Designing a minibinder against a Helicobacter tRNA ligase domain protein

The surface covered by the binder combines greasy side chains with acidic ones, spread over strand, helix and loop. It belongs to a His/Gly/Thr/Pro-type tRNA ligase C-terminal domain-containing protein from Helicobacter. All structures and outcomes here are computed, and none comes from an assay.

Target sequence: NMNIFEVVIIISNIKDSAQSEYARQIYEKLKQEGIDVLLDERDERFGAKMKDFELLGFNHALIVGKGLNEGKIEFIKREGLERQEMPSADKDVLVAQILESIK

Starting binder, 94 residues: MIEEFEEEFFENPEEFFEAPKIQLRKITKEGAKKLSKEELKVLIKRLEALERAVEEYDKKLKKDGKSDDKVKSRIDFILRIIRFLLKKVRKKAQ

In silico complex, binder last:
């Protein structure tokens, strides 16, 4: 089977340097794990990025948004419409949790 | 395909991205299936045609002075997806 991007990382507000830097760090860590990951760092509204995620049929999203200030990241499984919050403080723990969730 | 994109986006470049996104959706749905090497070759040709159409539209927008940072960002996003898929399908078709 042809695989598409396994995880799409969506930066909610690219002008927020904390969100952008965190998202890029997780992007690089997932790439190091061999995951096909797409970073959506376009200067677009969050809703438009979510519409593209759904339209293009990607299976998993990691949303880096305002919740980062509270130590939280959202993870979405499109199939089953599952949405969960994951702790963001330890990037290695987050990556491990993402890897377990996409298997 | 080129004529379809040019007509659809000529007057409003910000709407350009709907048609190629729809085509990419169809391609990714087909690519999720178990495909023969011949079917993979068909997907390659479709992706190559789509890549050419997006690149030609990008050139037209630049020549017409209608390319700004947001338009370029949207084009680059689409091209990144197309090129990623081409790499994956070509490897699997070998």

The binder's second helix lies against target D52, L55 and L56, while its fourth runs across target I4, F5, D36, L38 and R42. Each candidate is built from, and compared with, the best design so far, called the parent sequence. Substitutions are always in the binder.

1. How would binding shift if the binder took on K21R, in the second helix? Result: It would likely weaken sharply. The parent's K21 lies against target D52, L55 and L56 and forms a salt bridge with D52, close to the positive target R42. Arginine keeps the charge, but the model cannot place this candidate reliably. Its broader tip may fit poorly here.

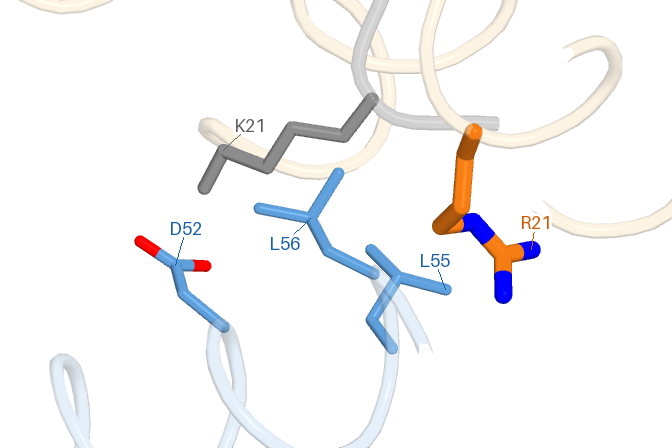
K21R is overlaid on the parent's pose near target D52, L55 and L56, with the old side chain gray, the new one orange and target residues blue. The close-ups each come from a single predicted structure, whose polar contacts are dashed; the description keeps to bonds found in a majority of the models.

2. What do K21R, K34N and F84N together do to binding? Result: They are predicted to erode it severely. Again no trustworthy pose emerges. Binder K34, in a loop, only grazes target N1, whereas F84, in the fourth helix, covers target I4, F5 and D36. K21R alone does similar damage, so the other substitutions cannot be judged.

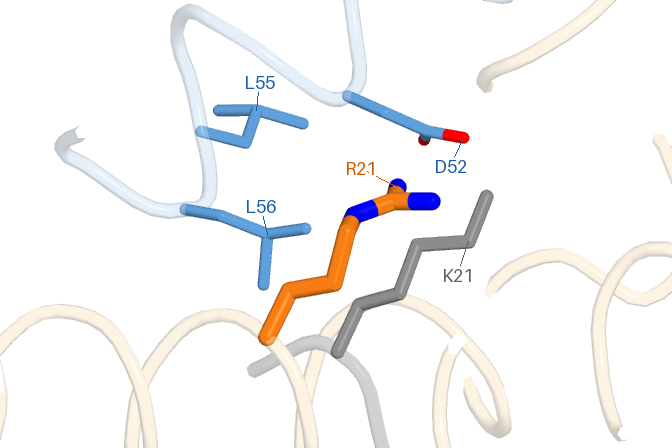
K21R is shown with target D52, L55 and L56.

3. Should the loop substitution K33A go into affinity maturation? Result: No; it seems to undermine predicted binding. Lysine only brushes target N1, and alanine has no lasting contact. Elsewhere, binder K21 loses its packing on target L55, and binder K92 its hydrogen bond to N1. The effect may be indirect.

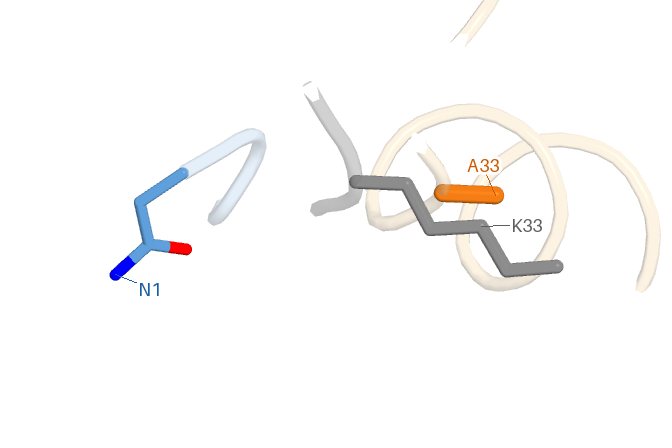
K33A is shown with target N1.

4. How would binding respond to K21V? Result: It would likely weaken greatly. No dependable pose is found. Short, branched and uncharged, valine cannot replace the salt bridge to target D52 and probably lacks the reach to cover L55 and L56.

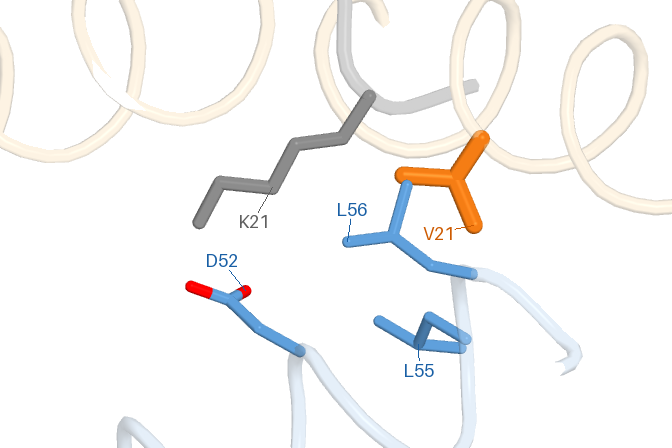
K21V is shown with target D52, L55 and L56.

5. How do E18D, K21G and K33R change binding? Result: They erode it in the model. Binder D18, in the second helix, settles against target L55, but G21 hardly reaches L55 or L56 and loses the D52 salt bridge. R33 has no lasting contact. Binder R74 switches from target E44 to D52. Losing lysine 21 is a plausible cause, though it is not isolated here.

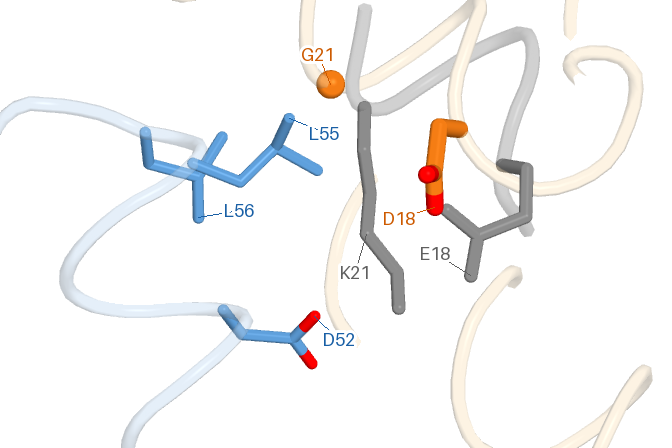
K21G and E18D are shown with target D52, L55 and L56.

6. Does K21F belong in affinity maturation? Result: No; predicted binding falls. The ring still rests on target D52, L55 and L56 but cannot form a salt bridge. Binder R74 again leaves target E44 for D52, and binder E18 pairs with target K51. Hydrophobic contact alone apparently cannot replace this lysine.

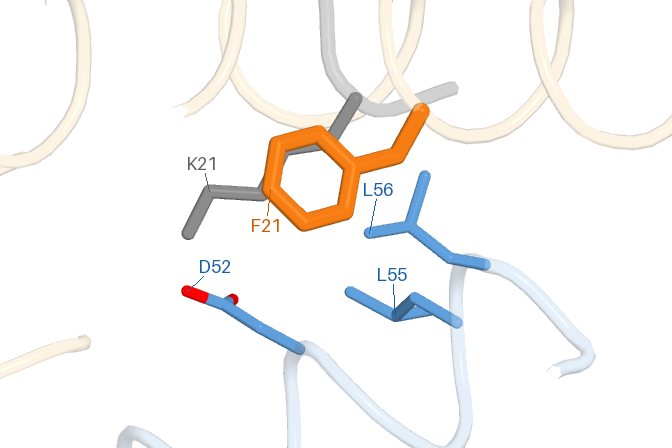
K21F is shown with target D52, L55 and L56.

7. What would happen to binding with P20M, in the second helix? Result: It would probably strengthen, and this candidate becomes the parent sequence. Neither residue holds a contact with the target. Binder S73 gains packing on target R42 while other contacts lapse, so the interface offers no clear explanation. Replacing proline, which lacks a backbone NH, may steady the helix beside K21.

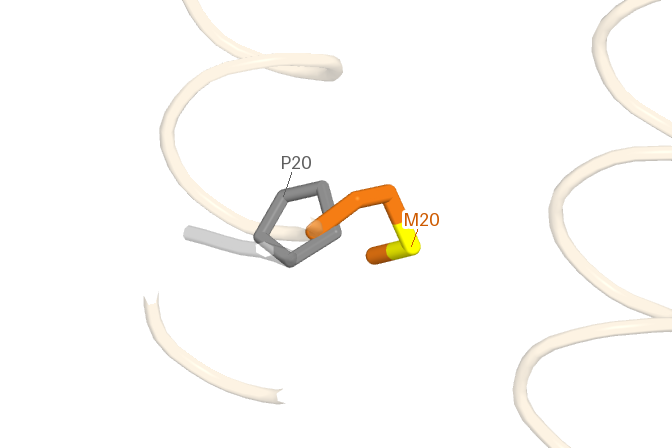
P20M is shown, with no target residue near enough to draw.

8. How does T28K, farther along that helix, affect binding? Result: It leaves predicted binding about as is, and is not kept. Threonine rests on target I4. Lysine instead forms a salt bridge with E6, hydrogen bonds to N3 and the G57 backbone, and lies against F58. The cost of desolvating and immobilizing a lysine may offset these gains.

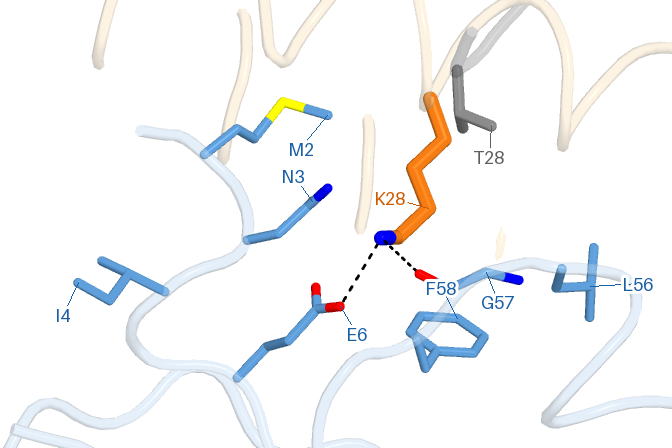
T28K is shown with target N3, I4, E6, G57 and F58.

9. Should F84R go into affinity maturation? Result: Yes; it seems to boost predicted binding, and it joins the parent sequence. Arginine preserves phenylalanine's contacts with target I4, F5 and D36 and adds a salt bridge to D36. Binder I81 also reaches target F58. A long hydrocarbon stem with a positive tip seems well suited to a greasy patch bordered by an acid.

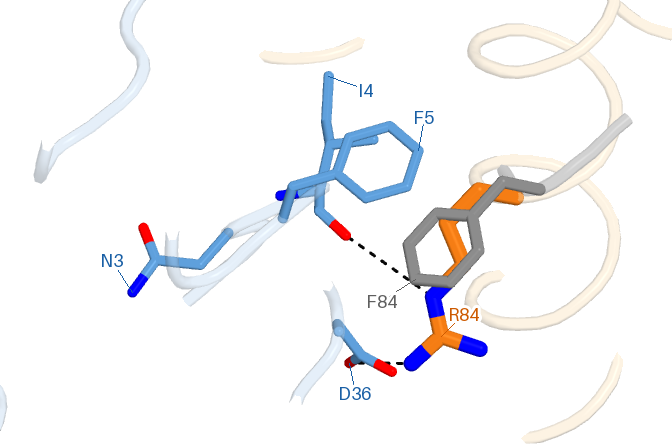
F84R is shown with target N3, I4, F5 and D36.

10. How would binding shift with F77D, in the fourth helix? Result: It would likely weaken drastically. F77 sits against target L38, D40, R42 and L56, between the strand and the helix. With aspartate, the binder adopts another pose, and D77 lands at target N3 and I4. A small acid is probably unwelcome beside the leucines and D40.

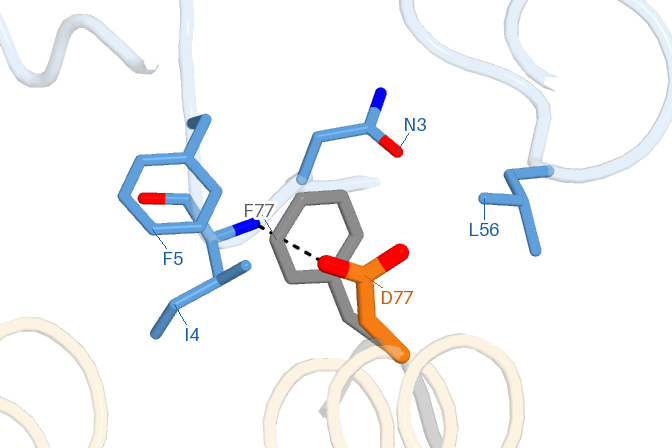
F77D is shown near target N3, I4, F5 and L56, with the parent overlaid on the candidate's pose.

11. What do R25M, I81L and R84I do to binding? Result: They are predicted to erode it badly. Binder M25 touches target L55 but loses arginine's hydrogen bond to that backbone. L81 trades target L38 for F5, and I84 retains only F5, giving up I4 and the D36 salt bridge. Any of these losses could contribute.

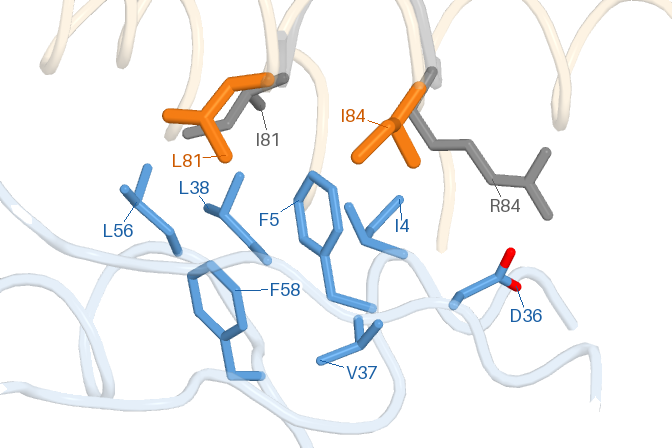
I81L and R84I are shown with target I4, F5, D36, L38 and F58.

12. Is R25Y, in the second helix, worth taking into affinity maturation? Result: It is optional; predicted binding seems about unchanged, and the parent stays. Tyrosine leans on target L55, replacing arginine's backbone hydrogen bond there and its contact with L56. That hydrogen bond therefore looks dispensable, at least when a ring takes its place.

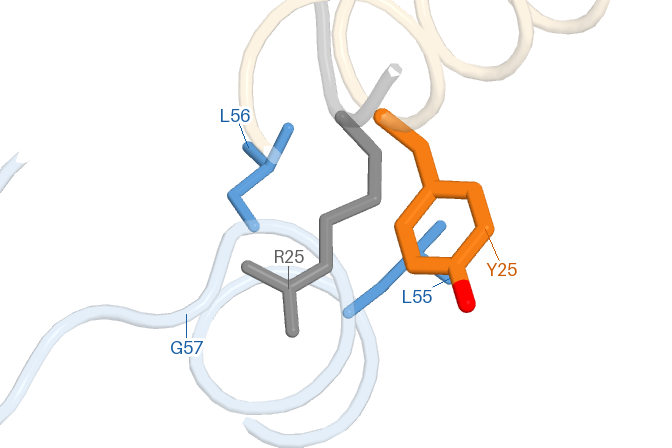
R25Y is shown with target L55, L56 and G57.

13. How would binding move with D69L, S73T and D76R, all in the fourth helix? Result: It would probably strengthen, and all three enter the parent sequence. Neither aspartate has a lasting target contact. Now L69 skims target I14 and D43, T73 keeps R42 and adds a hydrogen bond to the D43 backbone, and R76 forms a salt bridge with E41. Removing negative charge near this acidic loop may also help, but the credit cannot be divided.

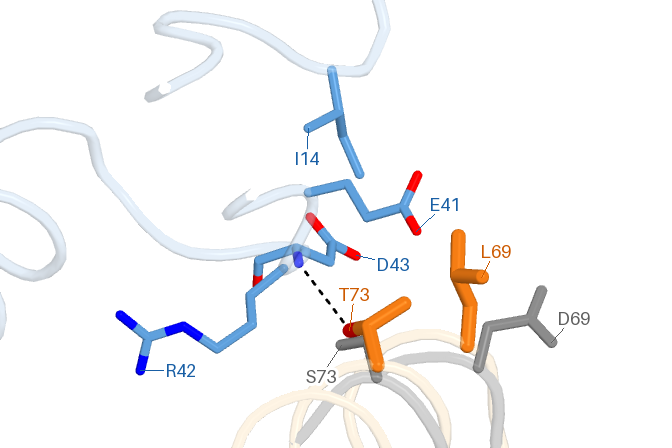
S73T and D69L are shown with target I14, E41, R42 and D43.

14. How do S67A, D68T and R84K change binding? Result: They leave it much the same in the model, and are not kept. Binder loop positions 67 and 68 stay off the target. K84 reproduces arginine's packing on target I4, F5 and D36 and its salt bridge, suggesting that either long, positive side chain serves.

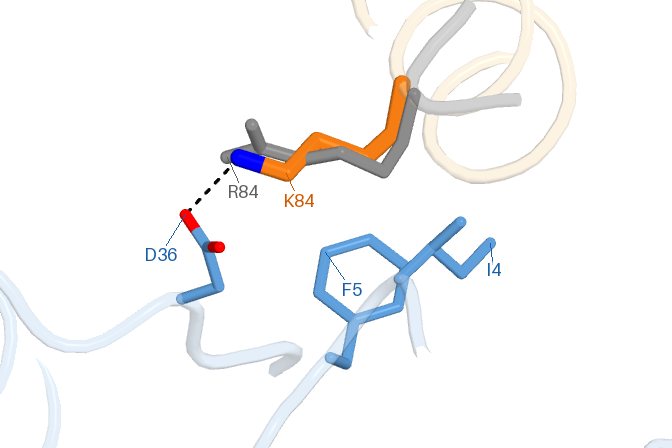
R84K is shown with target I4, F5 and D36.

15. Should F16I, R84N and L85I go into affinity maturation? Result: No; they seem to undermine predicted binding severely. Binder position 16 has no steady target contact either way. N84 touches target I4 and F5 and hydrogen bonds to the I4 backbone, but loses D36. I85 keeps target I4 and loses M2. The missing salt bridge may matter, although F84 manages without one and no substitution is isolated.

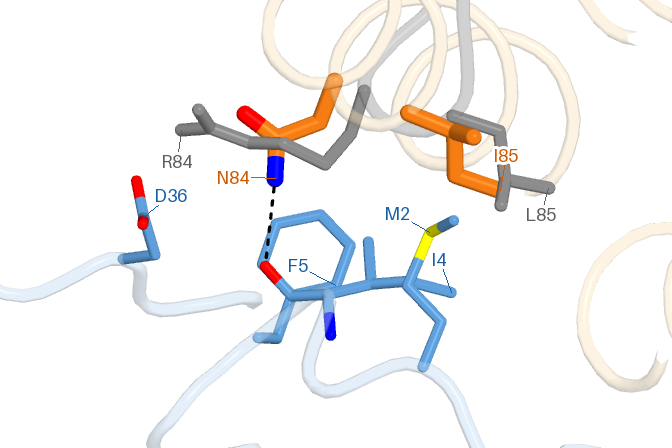
R84N and L85I are shown with target M2, I4, F5 and D36.

16. How would binding shift with A32I, K70Q and F77W? Result: It would likely weaken sharply. The candidate has no reliable pose. In the parent, A32 touches target M2, K70 touches D43, and F77 sits between L38 and L56. The larger side chains at 32 or 77 may crowd the interface, but the cause is unresolved.

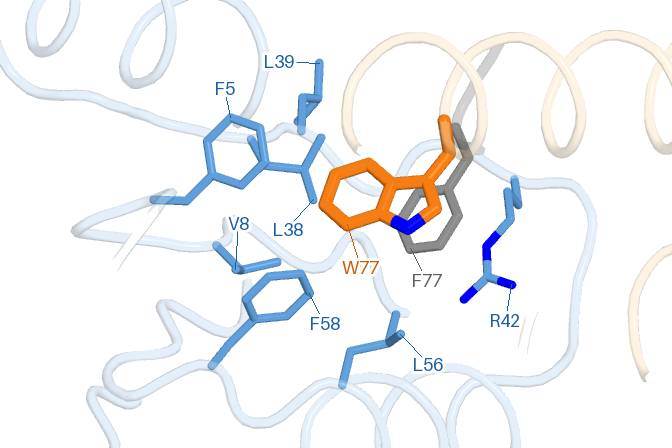
F77W is overlaid on the parent's pose near target L38, R42, L56 and F58.

17. What does K21R do to binding in the present parent? Result: It is predicted to erode it. This time the pose holds, and arginine keeps the salt bridge to target D52, still near R42, but no longer packs on D52. Binder F77 loses target L56, and binder I81 loses F58. Shape evidently matters here as well as charge.

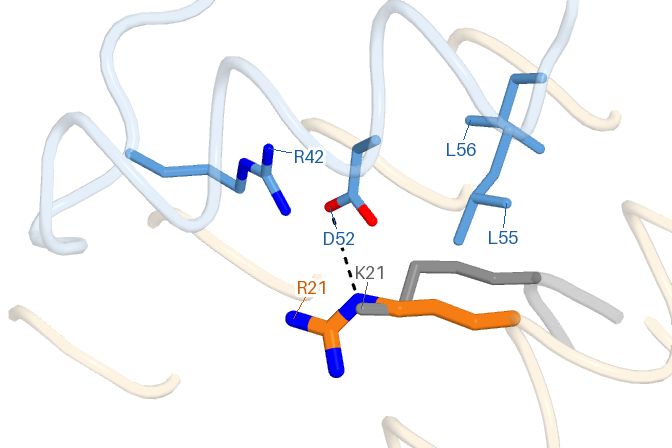
K21R is shown with target R42, D52, L55 and L56.

The best design is candidate 13, carrying P20M, D69L, S73T, D76R and F84R. It is predicted to bind far better than the starting binder, with a confidently modelled interface.

Final binder: MIEEFEEEFFENPEEFFEAMKIQLRKITKEGAKKLSKEELKVLIKRLEALERAVEEYDKKLKKDGKSDLKVKTRIRFILRIIRRLLKKVRKKAQ

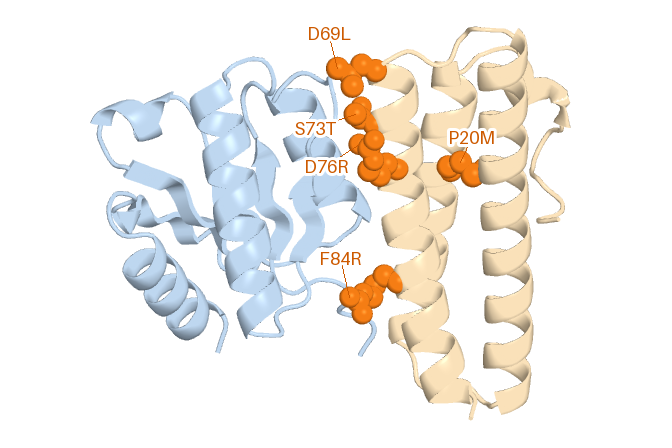
The final complex shows the target in pale blue, the binder in pale orange and the side chains changed from the start as orange spheres.

What does this target want from a binder? The predictions favor a hydrophobic center with positive side chains around it. Binder F77 and I81 cover target L38, L56 and F58 between them, while L85 and V89 lie on the target's N-terminal segment. Lysine at binder position 21 pairs with target D52 and outperforms arginine, valine and phenylalanine. Position 84 favors arginine, or apparently lysine, to lie across target I4 and F5 and reach D36. As a group, binder L69, T73 and R76 suit the target loop from E41 to D43. Methionine is preferred to proline at binder position 20, while positions 25 and 28 tolerate some change.

The predictions argue against replacing binder K21, trimming K33 to alanine or putting an acid at 77. Tryptophan at 77 and isoleucine or asparagine at 84 are also suspect, though they appear only alongside other substitutions.